# A nanobody against a PqqD family chaperone

The target is a PqqD family peptide modification chaperone from Rubrobacter tropicus, or possibly one domain of it.

Target sequence: MRKTASMDSAVVAAEDQVFSDIGGEVAILDLKGGTYYGLDAVGVRIWNLVQRPRKIVEVRDELLAEYEVDAKRCERDLLDFISALESEGLVEVTHP

Starting nanobody (VHH): QVKLQESGGGLVQPGESLTLSCAVSVRNLGDYPMGWYRQAPGKQREMVASILTELLTKYLDSVKGRFTVSRDNTKNTVKLQMNSLKPEDTAIYYCNAYNSKEPDEVDYWGQGTQVTVSS

The two are predicted to dock like this:
Amino acid sequence: MRKTASMDSAVVAAEDQVFSDIGGEVAILDLKGGTYYGLDAVGVRIWNLVQRPRKIVEVRDELLAEYEVDAKRCERDLLDFISALESEGLVEVTHP
Amino acid sequence: QVKLQESGGGLVQPGESLTLSCAVSVRNLGDYPMGWYRQAPGKQREMVASILTELLTKYLDSVKGRFTVSRDNTKNTVKLQMNSLKPEDTAIYYCNAYNSKEPDEVDYWGQGTQVTVSS
């Protein structure tokens, strides 16, 4: 039974991944298996935060401390991003 | 209802660049994952570049480093910058949008724009 990620869910980058940072506001994530992804600056920040297990709420709090964004918008965008990463197999999500 | 219209295709020489544009009729473009697909004669349609979220894009391996997809929500456009074009890139290019929050809703497709890279 698949659960939907929430603020209390934990997230961590999947192991068999290779990260390649080309500098600047867009980073290239080169994965084993040949699929190529781009991240913007906020996406790179989130990716770096989840290199070790984190609750999604902790990631949100870090983003709110660093960026002037609406908290509800931040939560929605963060969950959308993590869900997309999970669907691509780039992160693992653990539910409480 | 979403309507999509591609433009910017044409005939170019190998190594040249083209920019494709997709005019989008939705009022909130950021709600829709969008992408570019292509179909060469005798081949199946394949994903070229996709905006999965505002923070994450995905690319076909063979266009890695040559193509860049971007979205301008203020102009309701999605663009595909194509650099270092090769004859293998010859295809009809289609803009696509779907509602990731309503999976039973069908995808939306444009009419396509032809890109031809001479050999």

The site combined a strand region, G34 to L39, with loop residue D40 and a helical surface of hydrophobic residues (V42, F81, A84, L85) and acids (D77, D80, E88). The nanobody met it mainly through CDR2, whose T57 and Y59 formed backbone hydrogen bonds with target G38 and Y36. Numbering runs sequentially along each chain rather than by an antibody scheme.

All structures were computed, so every effect on binding is a prediction, not a measurement. Each step tested a replacement in the parent sequence, the best design up to that point.

## Step 1: T53->R

T53->R yielded a binder predicted to grip the target far less firmly than the parent sequence. T53, in CDR2, had rested against target D80 and F81. The arginine variant could not be placed reliably, so there were no new contacts to interpret. T53 stayed.

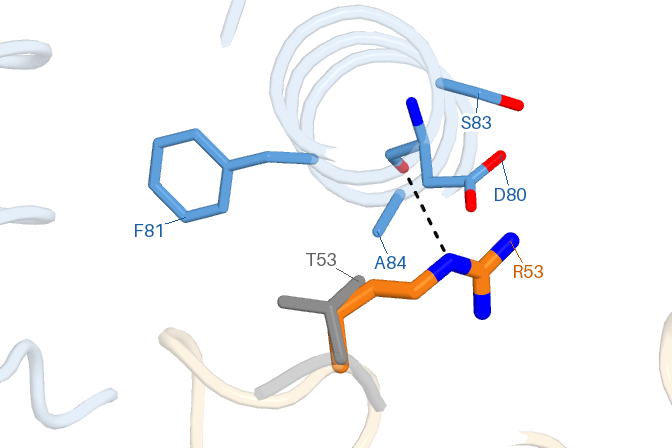
T53->R near target D80, F81, S83 and A84, with the old side chain gray, the new one orange and target residues blue. These views use one predicted model apiece and draw its polar contacts as dashes; a bond that most other predictions lack is treated as absent in the text.

## Step 2: K58->R

K58->R essentially left predicted binding as it was. The CDR2 lysine lay against target T35, Y37 and E88, forming a salt bridge with the last. Arginine kept the bridge but no longer packed against E88, and binder L55 lost touch with target G43. K58 was retained.

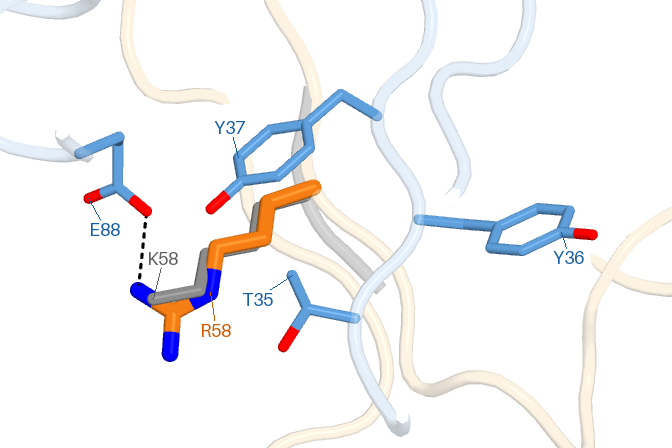
K58->R with target T35, Y36, Y37 and E88.

## Step 3: E105->R

Modelled with the target, the E105->R variant appeared to be a stronger binder. Neither side chain at this CDR3 position made a persistent target contact, but binder K101 gained a salt bridge to target D80. The benefit was presumably indirect: reversing the charge may have repositioned CDR3 or eased its approach to an acidic surface. R105 was carried forward.

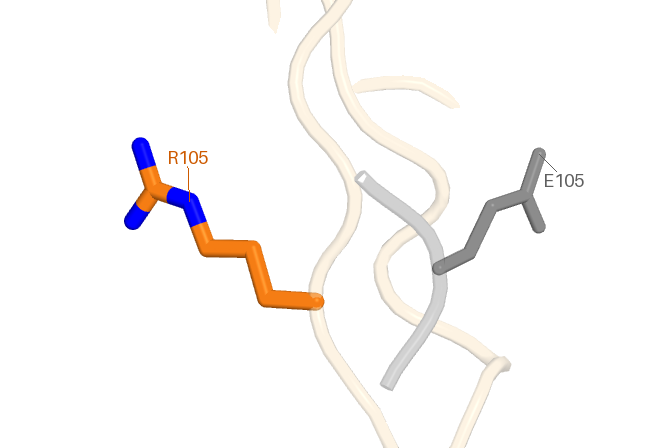
E105->R, with the old binder overlaid on the new pose and no target residue close enough to draw.

## Step 4: E54->P

Set against the parent sequence, E54->P was predicted to be about equivalent. Glutamate and proline alike only grazed target D40, suggesting that this CDR2 side chain contributed little. E54 remained.

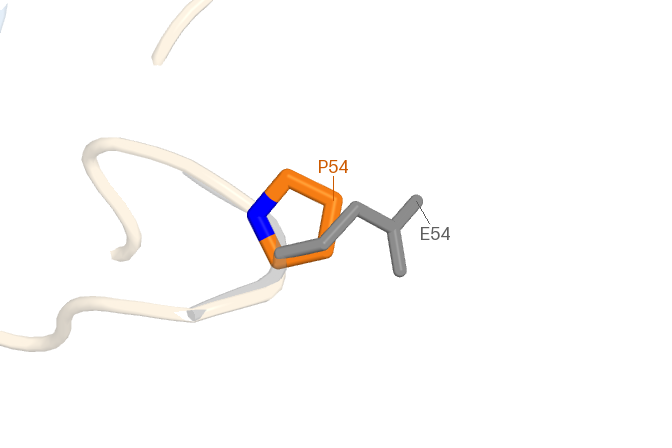
E54->P, with no target residue close enough to draw.

## Step 5: K58->R

K58->R, now alongside R105, gave a binder expected to hold less firmly than the parent sequence. Again arginine preserved the contacts with target T35 and Y37 and the E88 salt bridge, while losing the packing against E88. The contacts did not explain why the outcome differed from step 2. Lysine stayed.

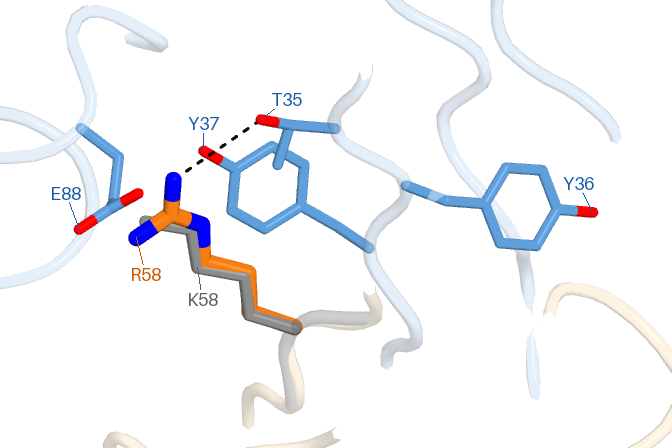
K58->R in the R105 background, with target T35, Y36, Y37 and E88.

## Step 6: L52->T

L52->T sharply reduced predicted binding. The CDR2 leucine had leaned on target E88, whereas the smaller, polar threonine made no lasting contact. Binder L55 also lost its backbone hydrogen bond to target D40 and its packing on V42 and F81, while binder E54 came against F81 and the like-charged D80. Bulk at 52 probably helped keep the loop seated, and leucine was kept.

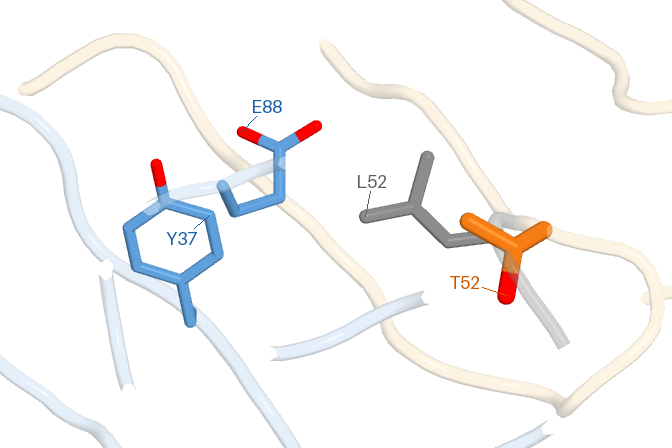
L52->T with target Y37 and E88.

## Step 7: L55->V

The modelled L55->V variant looked like a weaker binder. Valine preserved this CDR2 position's backbone hydrogen bond to target D40 and its contact with F81, but exchanged V42 for D40 and G43. The shorter, branched side chain may have lacked the reach to cover the hydrophobic patch. It was not adopted.

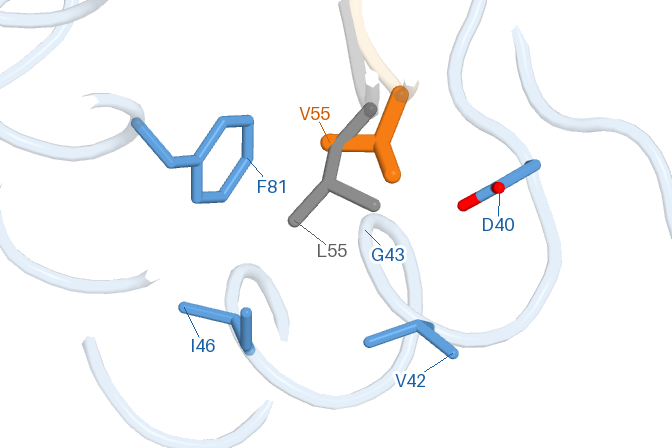
L55->V with target D40, V42, G43, I46 and F81.

## Step 8: L55->R

L55->R came out stronger than the parent sequence in the prediction. Arginine retained leucine's backbone bond to target D40 and its packing on V42 and F81, then added packing and salt bridges with D40 and D77. It apparently suited a hydrophobic patch bordered by acids, with an aliphatic stem for the patch and a charged tip for the rim. R55 joined the parent sequence.

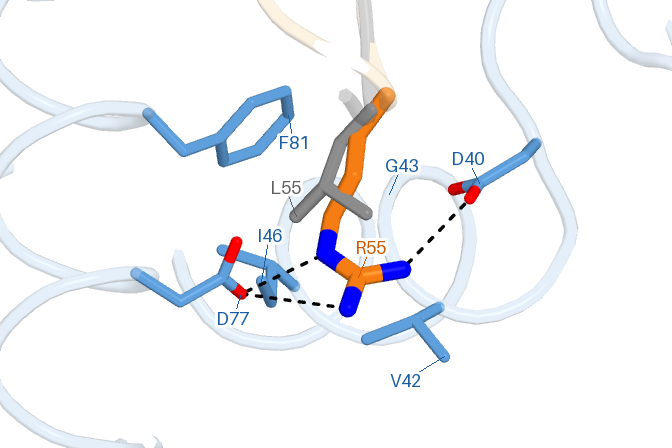
L55->R with target D40, V42, G43, I46, D77 and F81.

## Step 9: E54->K

E54->K produced a binder predicted to hold about as firmly as the parent sequence. Glutamate now sat near the like-charged target D77, and lysine turned that encounter into packing and a salt bridge. However, binder R55 stopped packing against D77, so the gain may have been offset. E54 was left in place.

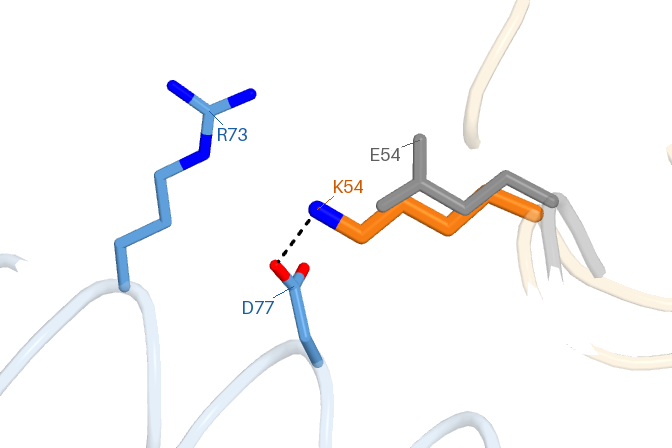
E54->K with target R73 and D77.

## Step 10: L56->I

L56->I made little difference to computed binding. The CDR2 leucine nestled among target Y37, F81, A84 and L85. Isoleucine kept F81 and L85 but traded Y37 and A84 for L39. This hydrophobic pocket seemed to accept either shape, and L56 stayed.

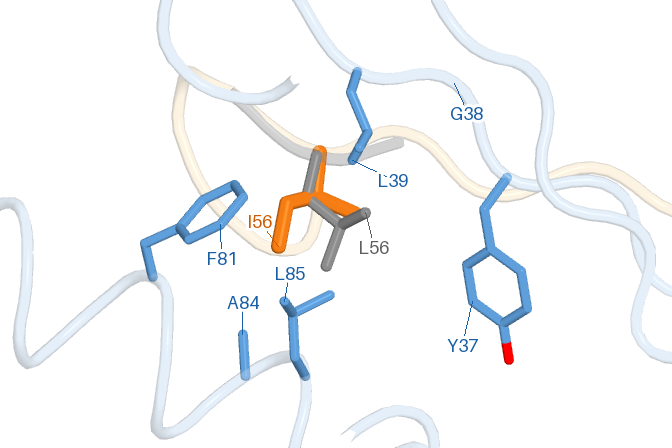
L56->I with target Y37, G38, L39, F81, A84 and L85.

## Step 11: Y59->F

In the modelled complex, Y59->F seemed no different as a binder. Phenylalanine maintained the backbone hydrogen bond to target Y36 and added packing against it, while binder R55 lost its packing on D77. The tyrosine hydroxyl appeared dispensable, but with nothing gained overall, Y59 remained.

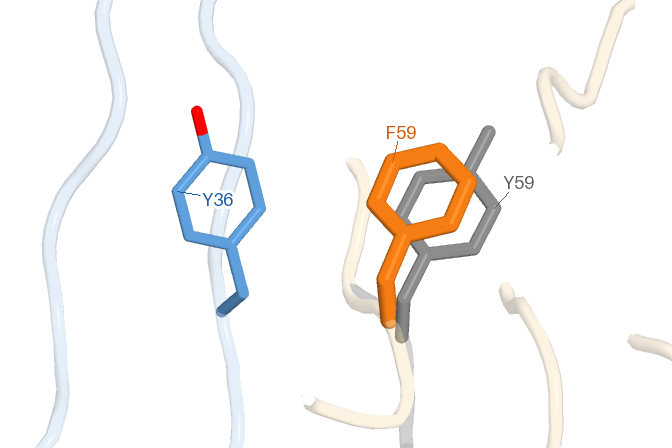
Y59->F with target Y36.

## Step 12: T53->Y

Compared with the parent sequence, T53->Y was predicted to be far weaker. Threonine only brushed target D80, F81 and A84. Tyrosine packed against D80 and F81 and hydrogen-bonded to the D77 backbone, but binder R55 lost both its packing and its salt bridge with D77. The ring probably crowded the loop against the helix, and it was rejected.

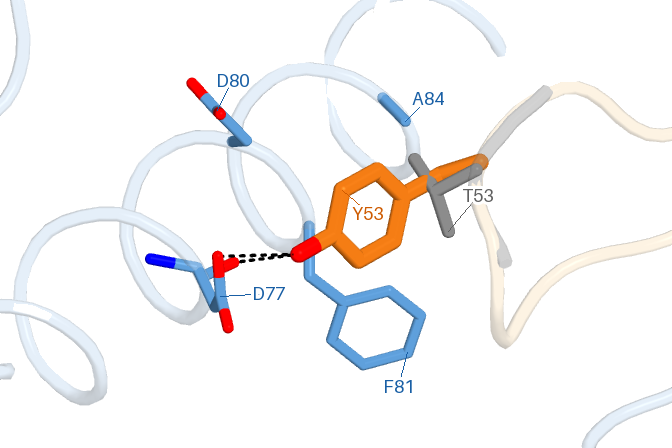
T53->Y with target D77, D80, F81 and A84.

## Step 13: T53->R

T53->R, this time alongside R55 and R105, gave a binder expected to grip far less firmly. In place of threonine's light contacts, arginine packed against target D80 and A84 and formed a salt bridge with D80. Yet binder R55 again lost its hold on D77. With tyrosine and arginine both faring badly, limited room seemed the likeliest explanation. T53 was kept.

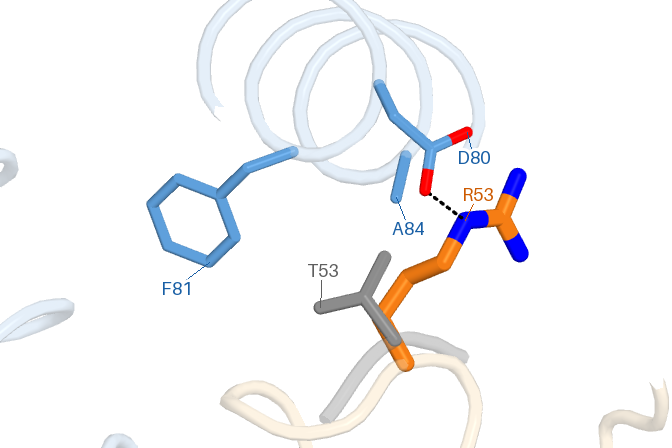
T53->R in the R55 and R105 background, with target D80, F81 and A84.

## Step 14: L52->F

L52->F boosted predicted binding. Phenylalanine kept leucine's contact with target E88 and extended to A84. Binder K58 gave up packing on E88 but gained a hydrogen bond to Y37, while framework residues M47 and D61 settled against target T35 and G34, respectively. Consistent with step 6, a larger hydrophobic side chain seemed to seat the interface better. F52 was carried forward.

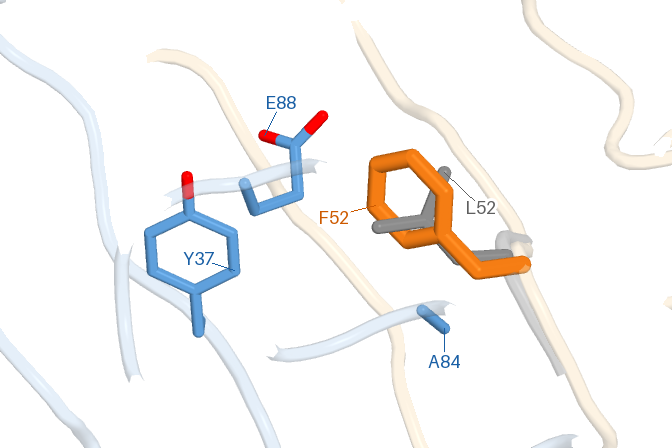
L52->F with target Y37, A84 and E88.

## Step 15: Y59->F

Modelled alongside F52, the Y59->F variant appeared to bind much like the parent sequence. Both rings packed against target Y36, and the backbone hydrogen bond persisted, again suggesting no need for the hydroxyl. Tyrosine was retained.

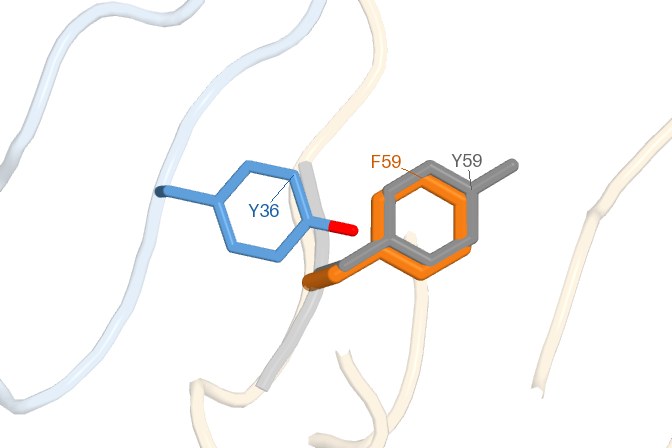
Y59->F in the F52 background, with target Y36.

## Step 16: Y59->A

Y59->A was roughly equivalent to the parent sequence in predicted binding. Even alanine touched target Y36 and kept the backbone bond, although binder T57 lost its side-chain hydrogen bond to the G38 backbone. Position 59 therefore seemed to act mainly through its main chain. Y59 stayed.

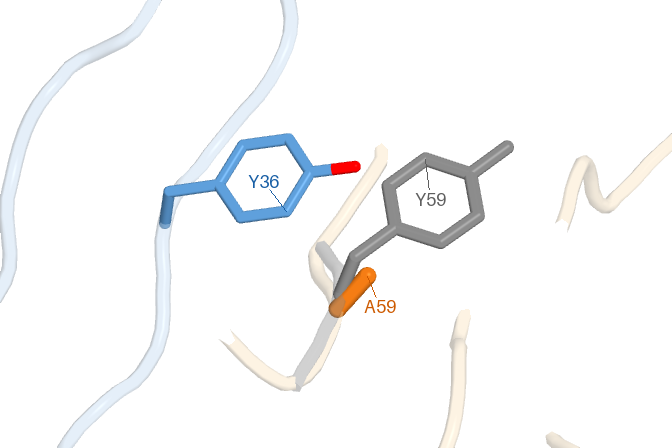
Y59->A with target Y36.

## The design with L52->F + L55->R + E105->R

The best design came from step 14. It was predicted to bind far better than the starting nanobody, and its interface was modelled with confidence.

Final sequence: QVKLQESGGGLVQPGESLTLSCAVSVRNLGDYPMGWYRQAPGKQREMVASIFTERLTKYLDSVKGRFTVSRDNTKNTVKLQMNSLKPEDTAIYYCNAYNSKEPDRVDYWGQGTQVTVSS

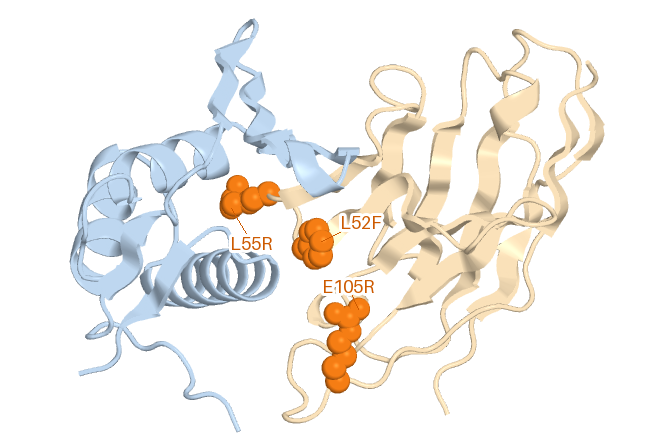
The whole final complex, with the target pale blue, the binder pale orange and side chains that differ from the start as orange spheres.

## What this target wants from a binder

The predictions favored a CDR2 paired through its backbone with the target, binder 55 to D40, 57 to G38 and 59 to Y36. Beside that pairing, they favored a large hydrophobic residue at binder 52 over target A84 and E88, leucine or isoleucine at 56 against F81 and L85, and arginine at 55, crossing V42 and F81 and bridging D40 and D77. Lysine was the safer partner for target E88 at binder 58. In CDR3, arginine was preferred to glutamate at 105, with binder K101 engaging target D80. Positions 54 and 59 tolerated the replacements tried.

The models argued against shrinking 52 or 55 and against bulk at 53, where the small threonine fared best. Positive charge helped only in some places: a new salt bridge from 53 or 54 brought no predicted gain when it came at the expense of R55's contacts with target D77.